The target is an Impact N-terminal domain-containing protein from the Terrabacteria group.

Target sequence: MYIIDKNAENEIIIKKSRFITKLYYIENTNKVNDIINELKKEYKKCTHICYSYIIGPNAKAVDDGEPSGTAGKPILNVLQKKDMTNVLCVVIRYFGGIKLGAGGLVRAYTKSASEVIKLVNLIEK

Starting minibinder sequence: QFPFAASEVEINLADPADLRRFYGASPEFDDLLSRMTDAIFNGDSDDAIQRIYDALQELLEEAARQ

Predicted complex (target, then binder):
């Protein structure tokens, strides 16, 4: 299992939608809601704040108004494919006026998580 | 509504029942997610990624008709 060596963030643009991704090292779930609420205050007027985390055996996936299974599960799949733990990945979306379709959303959330992970080192736990 | 996952779900990855609930509902969807992730990390061509996107779109459109 791997942990990240630092927090990171990245932004991608797909069909005028902005996807801002934040990657956090977390010790436990106690602060997750505080982190999400703080991001809601910082990114006012965003369309969705989707996220997934893994801490040991415990995982969570949240679509936050995206069609079910199109955001949180893609993010979680990336975290699992990289064998990661103690990690929260949040993707904040500003809708740009062009619909991506369900397949496009899966691609966008997968790419968002994948690209931010490239910015950190994975350290064996 | 897509039947492939709840909009918010907590999973115990050490519990086979939770794994079946979260990953077993559509093996095809889970396979395409895995292939999309691999293609993006490997830097595969736009054509390869487009084929996975097209398969995802077709699967999700068929699910919406049911």
């Amino acid at each position: 299992m791997y942990i990240i060596d630092k927090n990171a963030e990245n932004e991608i643009i797909i069909k005028k939608s902005r996807f801002i991704t934040k990657l956090y090292y977390i010790e436990n779930t106690n602060k997750v809601n505080d982190i999400i609420n703080e991001l809601k205050k910082e990114y006012k007027k965003c369309t969705h704040i989707c996220y997934s985390y893994i801490i040991g055996p415990n995982a969570k996936a949240v679509d936050d108004g995206e069609p079910s299974g199109t955001a949180g599960k893609p993010i979680l799949n990336v975290l699992q494919k990289k064998d990661m733990t103690n990690v929260l990945c949040v993707v904040i979306r500003y809708f740009g006026g062009i619909k991506l379709g369900a397949g496009g959303l899966v691609r966008a959330y997968t790419k968002s998580a994948s690209e931010v992970i490239k910015l950190v080192n994975l350290i064996e736990k | 509504q897509f039947p492939f996952a709840a909009s918010e779900v907590e999973i115990n990855l050490a519990d086979p029942a939770d794994l079946r609930r979260f990953y077993g509902a559509s093996p095809e969807f889970d396979d395409l997610l895995s292939r999309m992730t691999d293609a993006i990390f490997n830097g595969d061509s736009d054509d390869a990624i487009q084929r996975i996107y097209d398969a995802l779109q077709e699967l999700l459109e068929e699910a919406a008709r049911q």

Every structure and every statement about binding here comes from prediction, not measurement.

The mutant F29D+F41R ranks far worse than the starting design, which remains the parent. Both binder phenylalanines sit in helix 2, F29 against target K73 and V106, and F41 against target K82, S114, I117 and K118. The mutant cannot be placed reliably, so its contacts are unknown. Burying an aspartate and bringing an arginine near lysines could each be costly, but their effects cannot be separated.

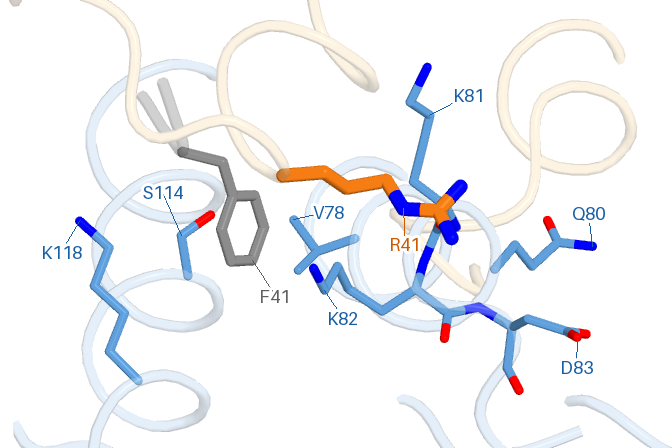
F41R, laid onto the parent's pose near target K82, S114 and K118, with the old side chain gray, the new one orange and target residues blue. These views use one predicted model apiece and draw its polar contacts as dashes; a bond that most other predictions lack is treated as absent in the text.

F41L alone is predicted to stabilize the complex. Leucine keeps the contacts with target K82 and S114, gives up I117 and K118, and reaches K81. Nearby, binder T37 settles against target N77 and T110, although backbone hydrogen bonds are lost elsewhere. The smaller hydrophobic side chain may let helix 2 seat more comfortably. This mutant becomes the parent.

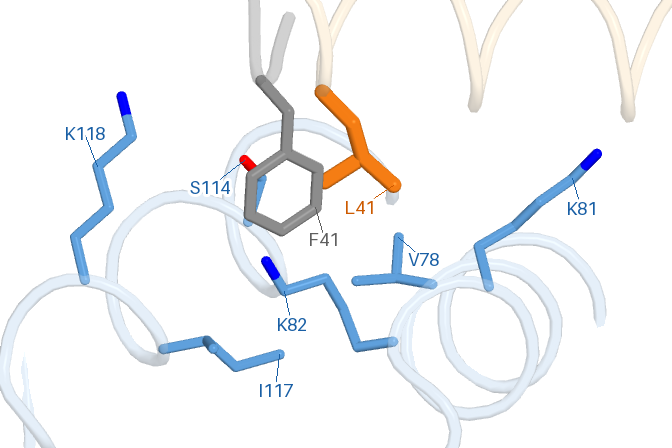
F41L among target K81, K82, S114, I117 and K118.

With L13F+L56R the ranking falls steeply, and the parent stands. In the loop after the binder's strand, F13 preserves leucine's contacts with target P57 and A59 and adds Q80. In helix 3, L56 lies against target V106, whereas R56 finds no lasting partner. Trading that nonpolar contact for a charge is a plausible cause, though neither change is tested alone.

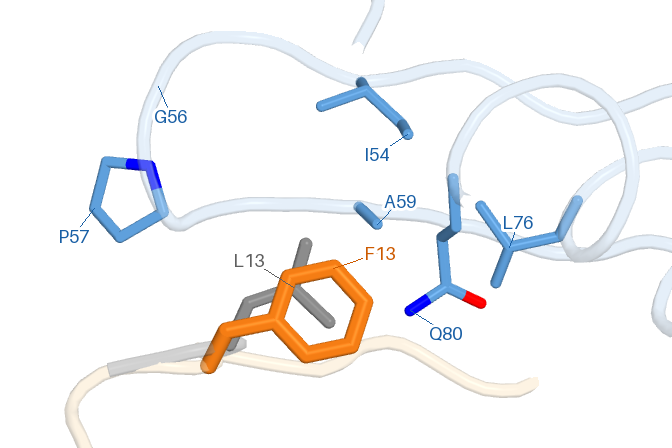
L13F beside target P57, A59 and Q80.

I40W ranks worse and is dropped. From binder helix 2, isoleucine touches target R107, T110 and K111. Tryptophan retains T110 and K111 but loses R107, and binder T37 parts from target T110. The indole may be too bulky for the space between these helices.

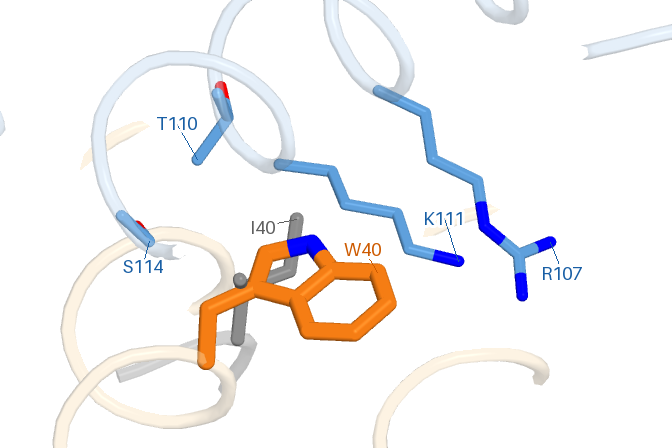
I40W facing target R107, T110, K111 and S114.

F2L+I11V leaves the ranking about where it was, and the parent is kept. Near the binder's N terminus, F2 rests on target P67, T70 and A102, while L2 only grazes S68. In the binder's strand, V11 packs against target A59 and pairs with its backbone just as isoleucine does, as expected of another β-branched residue.

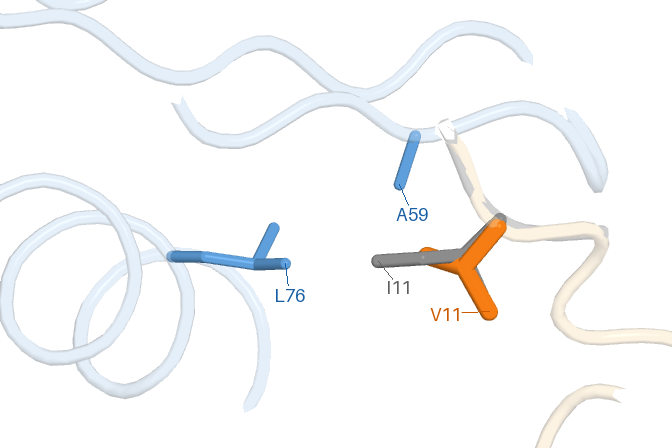
I11V next to target A59 and L76.

The pair F2Y+I49M also ranks level with the parent and is not adopted. Tyrosine holds on to target P67 but not T70 or A102. In binder helix 3, methionine takes over isoleucine's contact with target R107, suggesting that either nonpolar side chain can lie along the arginine.

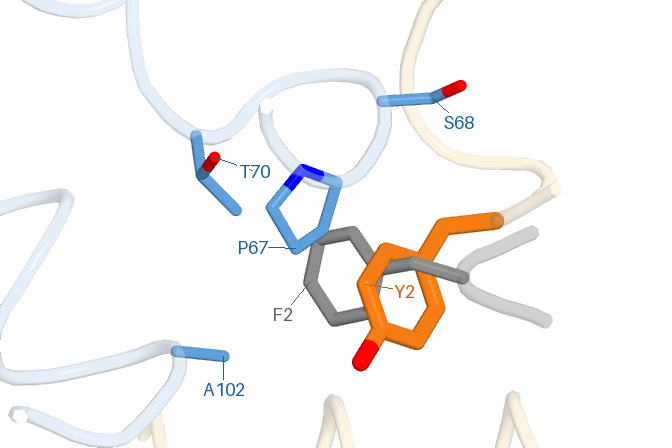
F2Y with target P67, S68, T70 and A102.

S7T makes no appreciable difference to the ranking, so serine stays. This binder loop residue forms a main-chain hydrogen bond with the backbone of target D63, which threonine preserves. An added contact with target S68 brings no evident benefit.

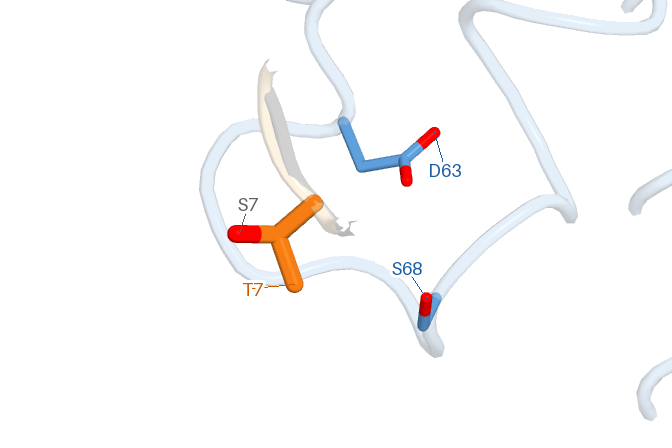
S7T alongside target D63 and S68.

F2Q ranks about the same as the parent and is set aside. Glutamine makes no persistent contact in place of those between phenylalanine and target P67, T70 and A102. Together with the leucine and tyrosine mutants, this suggests that the side chain at binder position 2 contributes little, however well packed it looks.

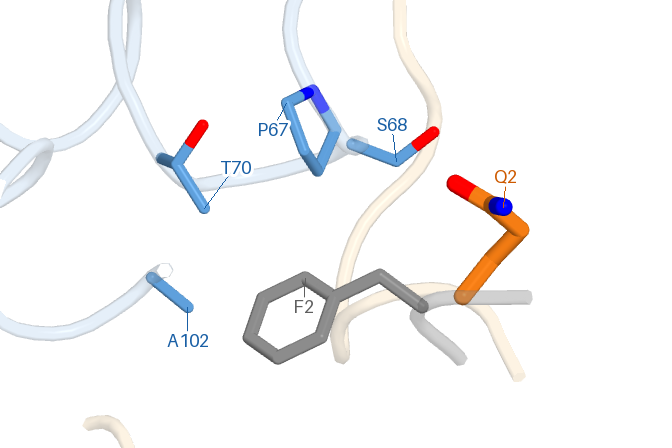
F2Q near target P67, S68, T70 and A102.

A6R is predicted neither to stabilize nor to destabilize the complex, and alanine is retained. In the binder's N-terminal loop, A6 only brushes target D63 and S68. Arginine skims the same residues and G69, without forming a salt bridge to the aspartate.

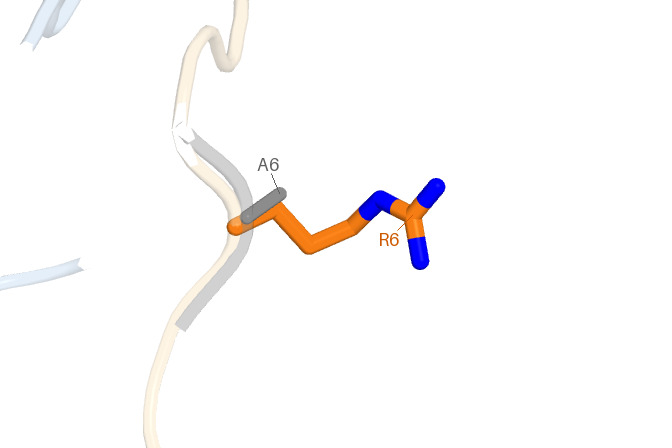
A6R, with no target residue close enough to be drawn.

Y53Q ranks far better and becomes the parent. In binder helix 3, tyrosine covers target G103 and G104 and hydrogen-bonds to the backbone of L100. Glutamine still covers the glycines but bonds to target R107 instead. That arginine also gains a salt bridge from binder D46 and a hydrogen bond from binder Q50. Glycines leave a helix surface open to close approach, and the slimmer side chain probably lets helix 3 settle there while organizing polar partners around R107.

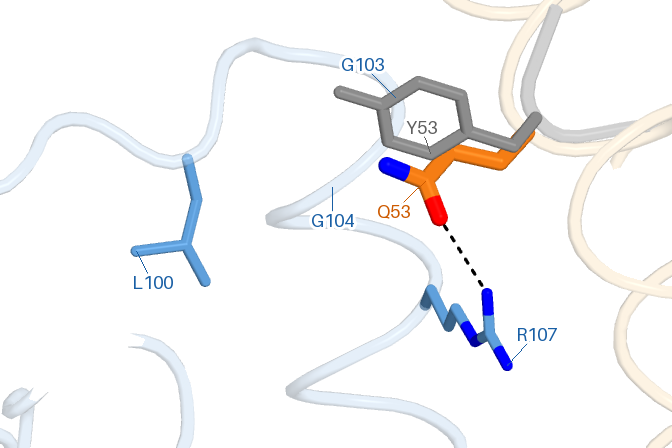
Y53Q by target L100, G103, G104 and R107.

The ranking holds steady with F22Y, which is not carried forward. In binder helix 1, either ring lies against target K73 and L76, and the backbone hydrogen bond to K73 persists. The added hydroxyl appears to be accommodated without finding a target partner.

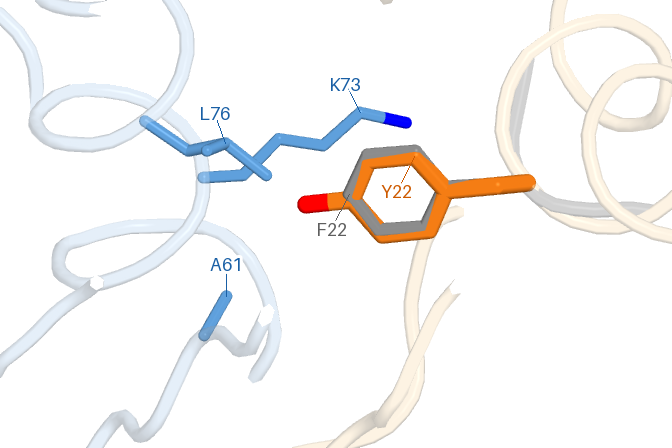
F22Y amid target A61, K73 and L76.

L33W+Q53L is predicted to destabilize the complex greatly, so the parent is unchanged. In binder helix 2, W33 meets target K73, P74 and N77, as leucine does. Binder L53 touches target G103 and R107, but loses G104 and cannot supply glutamine's hydrogen bond. Binder L56 also leaves target V106. The missing bond, crowding by tryptophan, or both may be responsible.

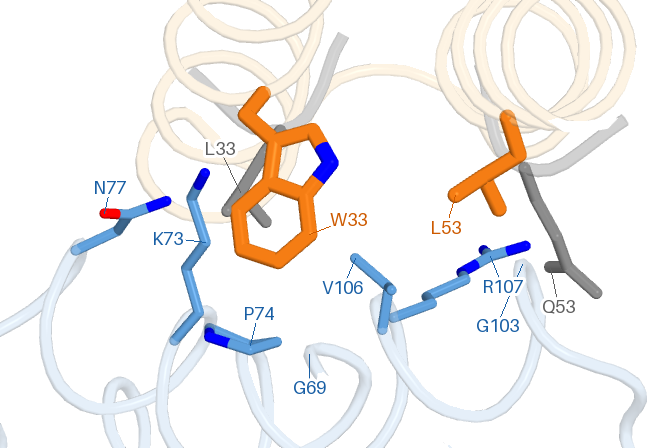
L33W+Q53L with target K73, P74, N77, G103, V106 and R107.

A5F+L60Y ranks better, and both changes pass into the new parent. In the binder's N-terminal loop, A5 scarcely reaches the target, whereas F5 lies on S68 and G69 and makes a backbone hydrogen bond to S68. In helix 3, Y60 keeps leucine's contact with target A102 and extends to P67. Binder F2 also gains a backbone bond to target S68. The rings seem to cover this target loop more fully, though the credit cannot be divided between them.

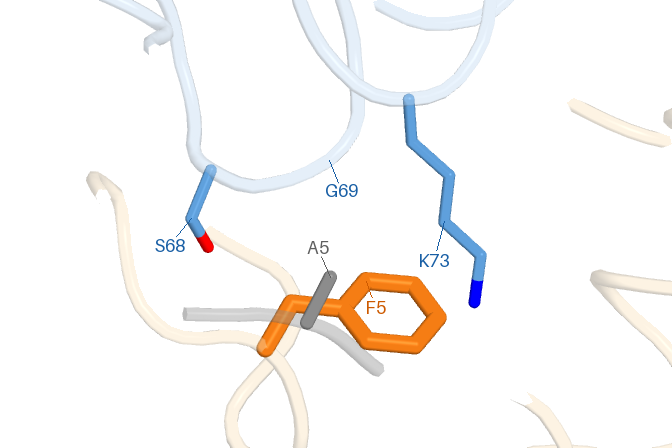
A5F beside target S68, G69 and K73.

L13K is predicted to destabilize the complex and is discarded. Lysine preserves the main-chain hydrogen bond to target P57 but loses leucine's packing on P57 and A59. Binder F22 also loses its bond to target K73 and its contact with L76. Backbone pairing alone is apparently not enough here, and the patch seems to prefer a nonpolar cover.

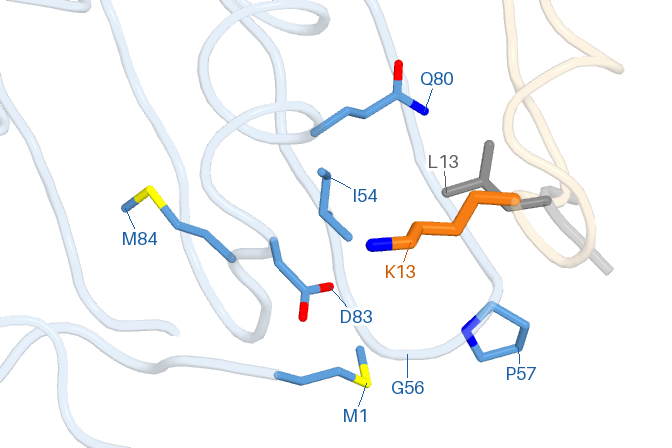
L13K near target I54, G56, P57 and Q80.

Q53E ranks on a par with the parent, which keeps its glutamine. Glutamate lies over target G103 and G104 in the same way and turns the hydrogen bond with R107 into a salt bridge. A polar partner of this size seems sufficient, perhaps because the cost of desolvating a charge offsets the added attraction.

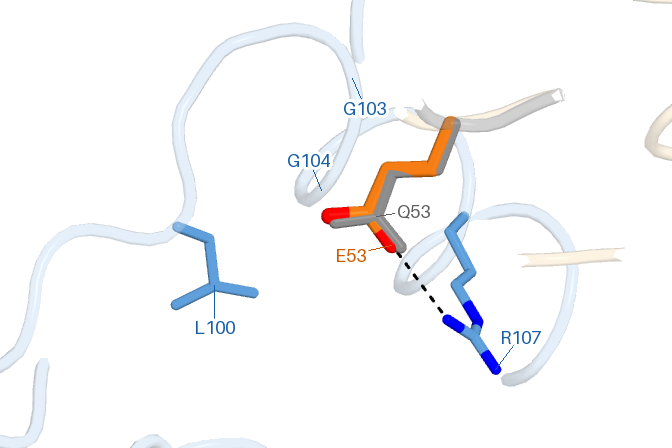
Q53E facing target G103, G104 and R107.

I40V has little effect on the ranking and is not taken up. Valine maintains isoleucine's contacts with target T110 and K111, while a few neighboring contacts shift. Set beside I40W, this suggests that the site tolerates a little less volume more readily than much more.

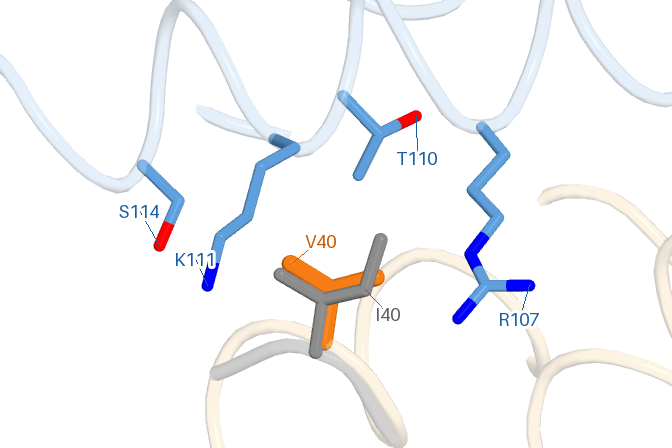
I40V alongside target R107, T110, K111 and S114.

The best design overall carries A5F+F41L+Y53Q+L60Y. It ranks far better than the start, and its interface is predicted with confidence.

Final sequence: QFPFFASEVEINLADPADLRRFYGASPEFDDLLSRMTDAILNGDSDDAIQRIQDALQELYEEAARQ

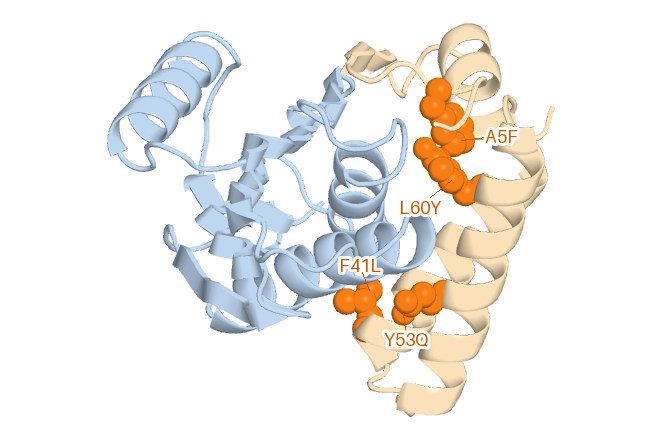
The final complex, with the target pale blue, the binder pale orange and side chains that differ from the start as orange spheres.

The predictions favor a binder that pairs its backbone, through positions 7, 9, 11 and 13, with target D63, A61, A59 and P57, and places a hydrophobic side chain at 13. Along helix 2 they favor moderate aliphatic residues: leucine at 41 and isoleucine or valine at 40. The modelled interface also rests on an aromatic residue at binder position 22 and on F29 and L33, all around target K73, with binder carboxylates meeting target K60, K73 and K81.

The largest predicted gain comes at binder position 53, where glutamine or glutamate can cover target G103 and G104 while engaging R107. Aromatic residues at binder positions 5 and 60 are favored as a pair over the target loop from P67 to G69, whereas positions 2, 6 and 7 tolerate the changes tried. The predictions argue against lysine at 13, tryptophan at 40 and tyrosine at 53. On the less certain evidence of paired changes, they also disfavor charges at 29, 41 and 56, and tryptophan at 33 combined with leucine at 53.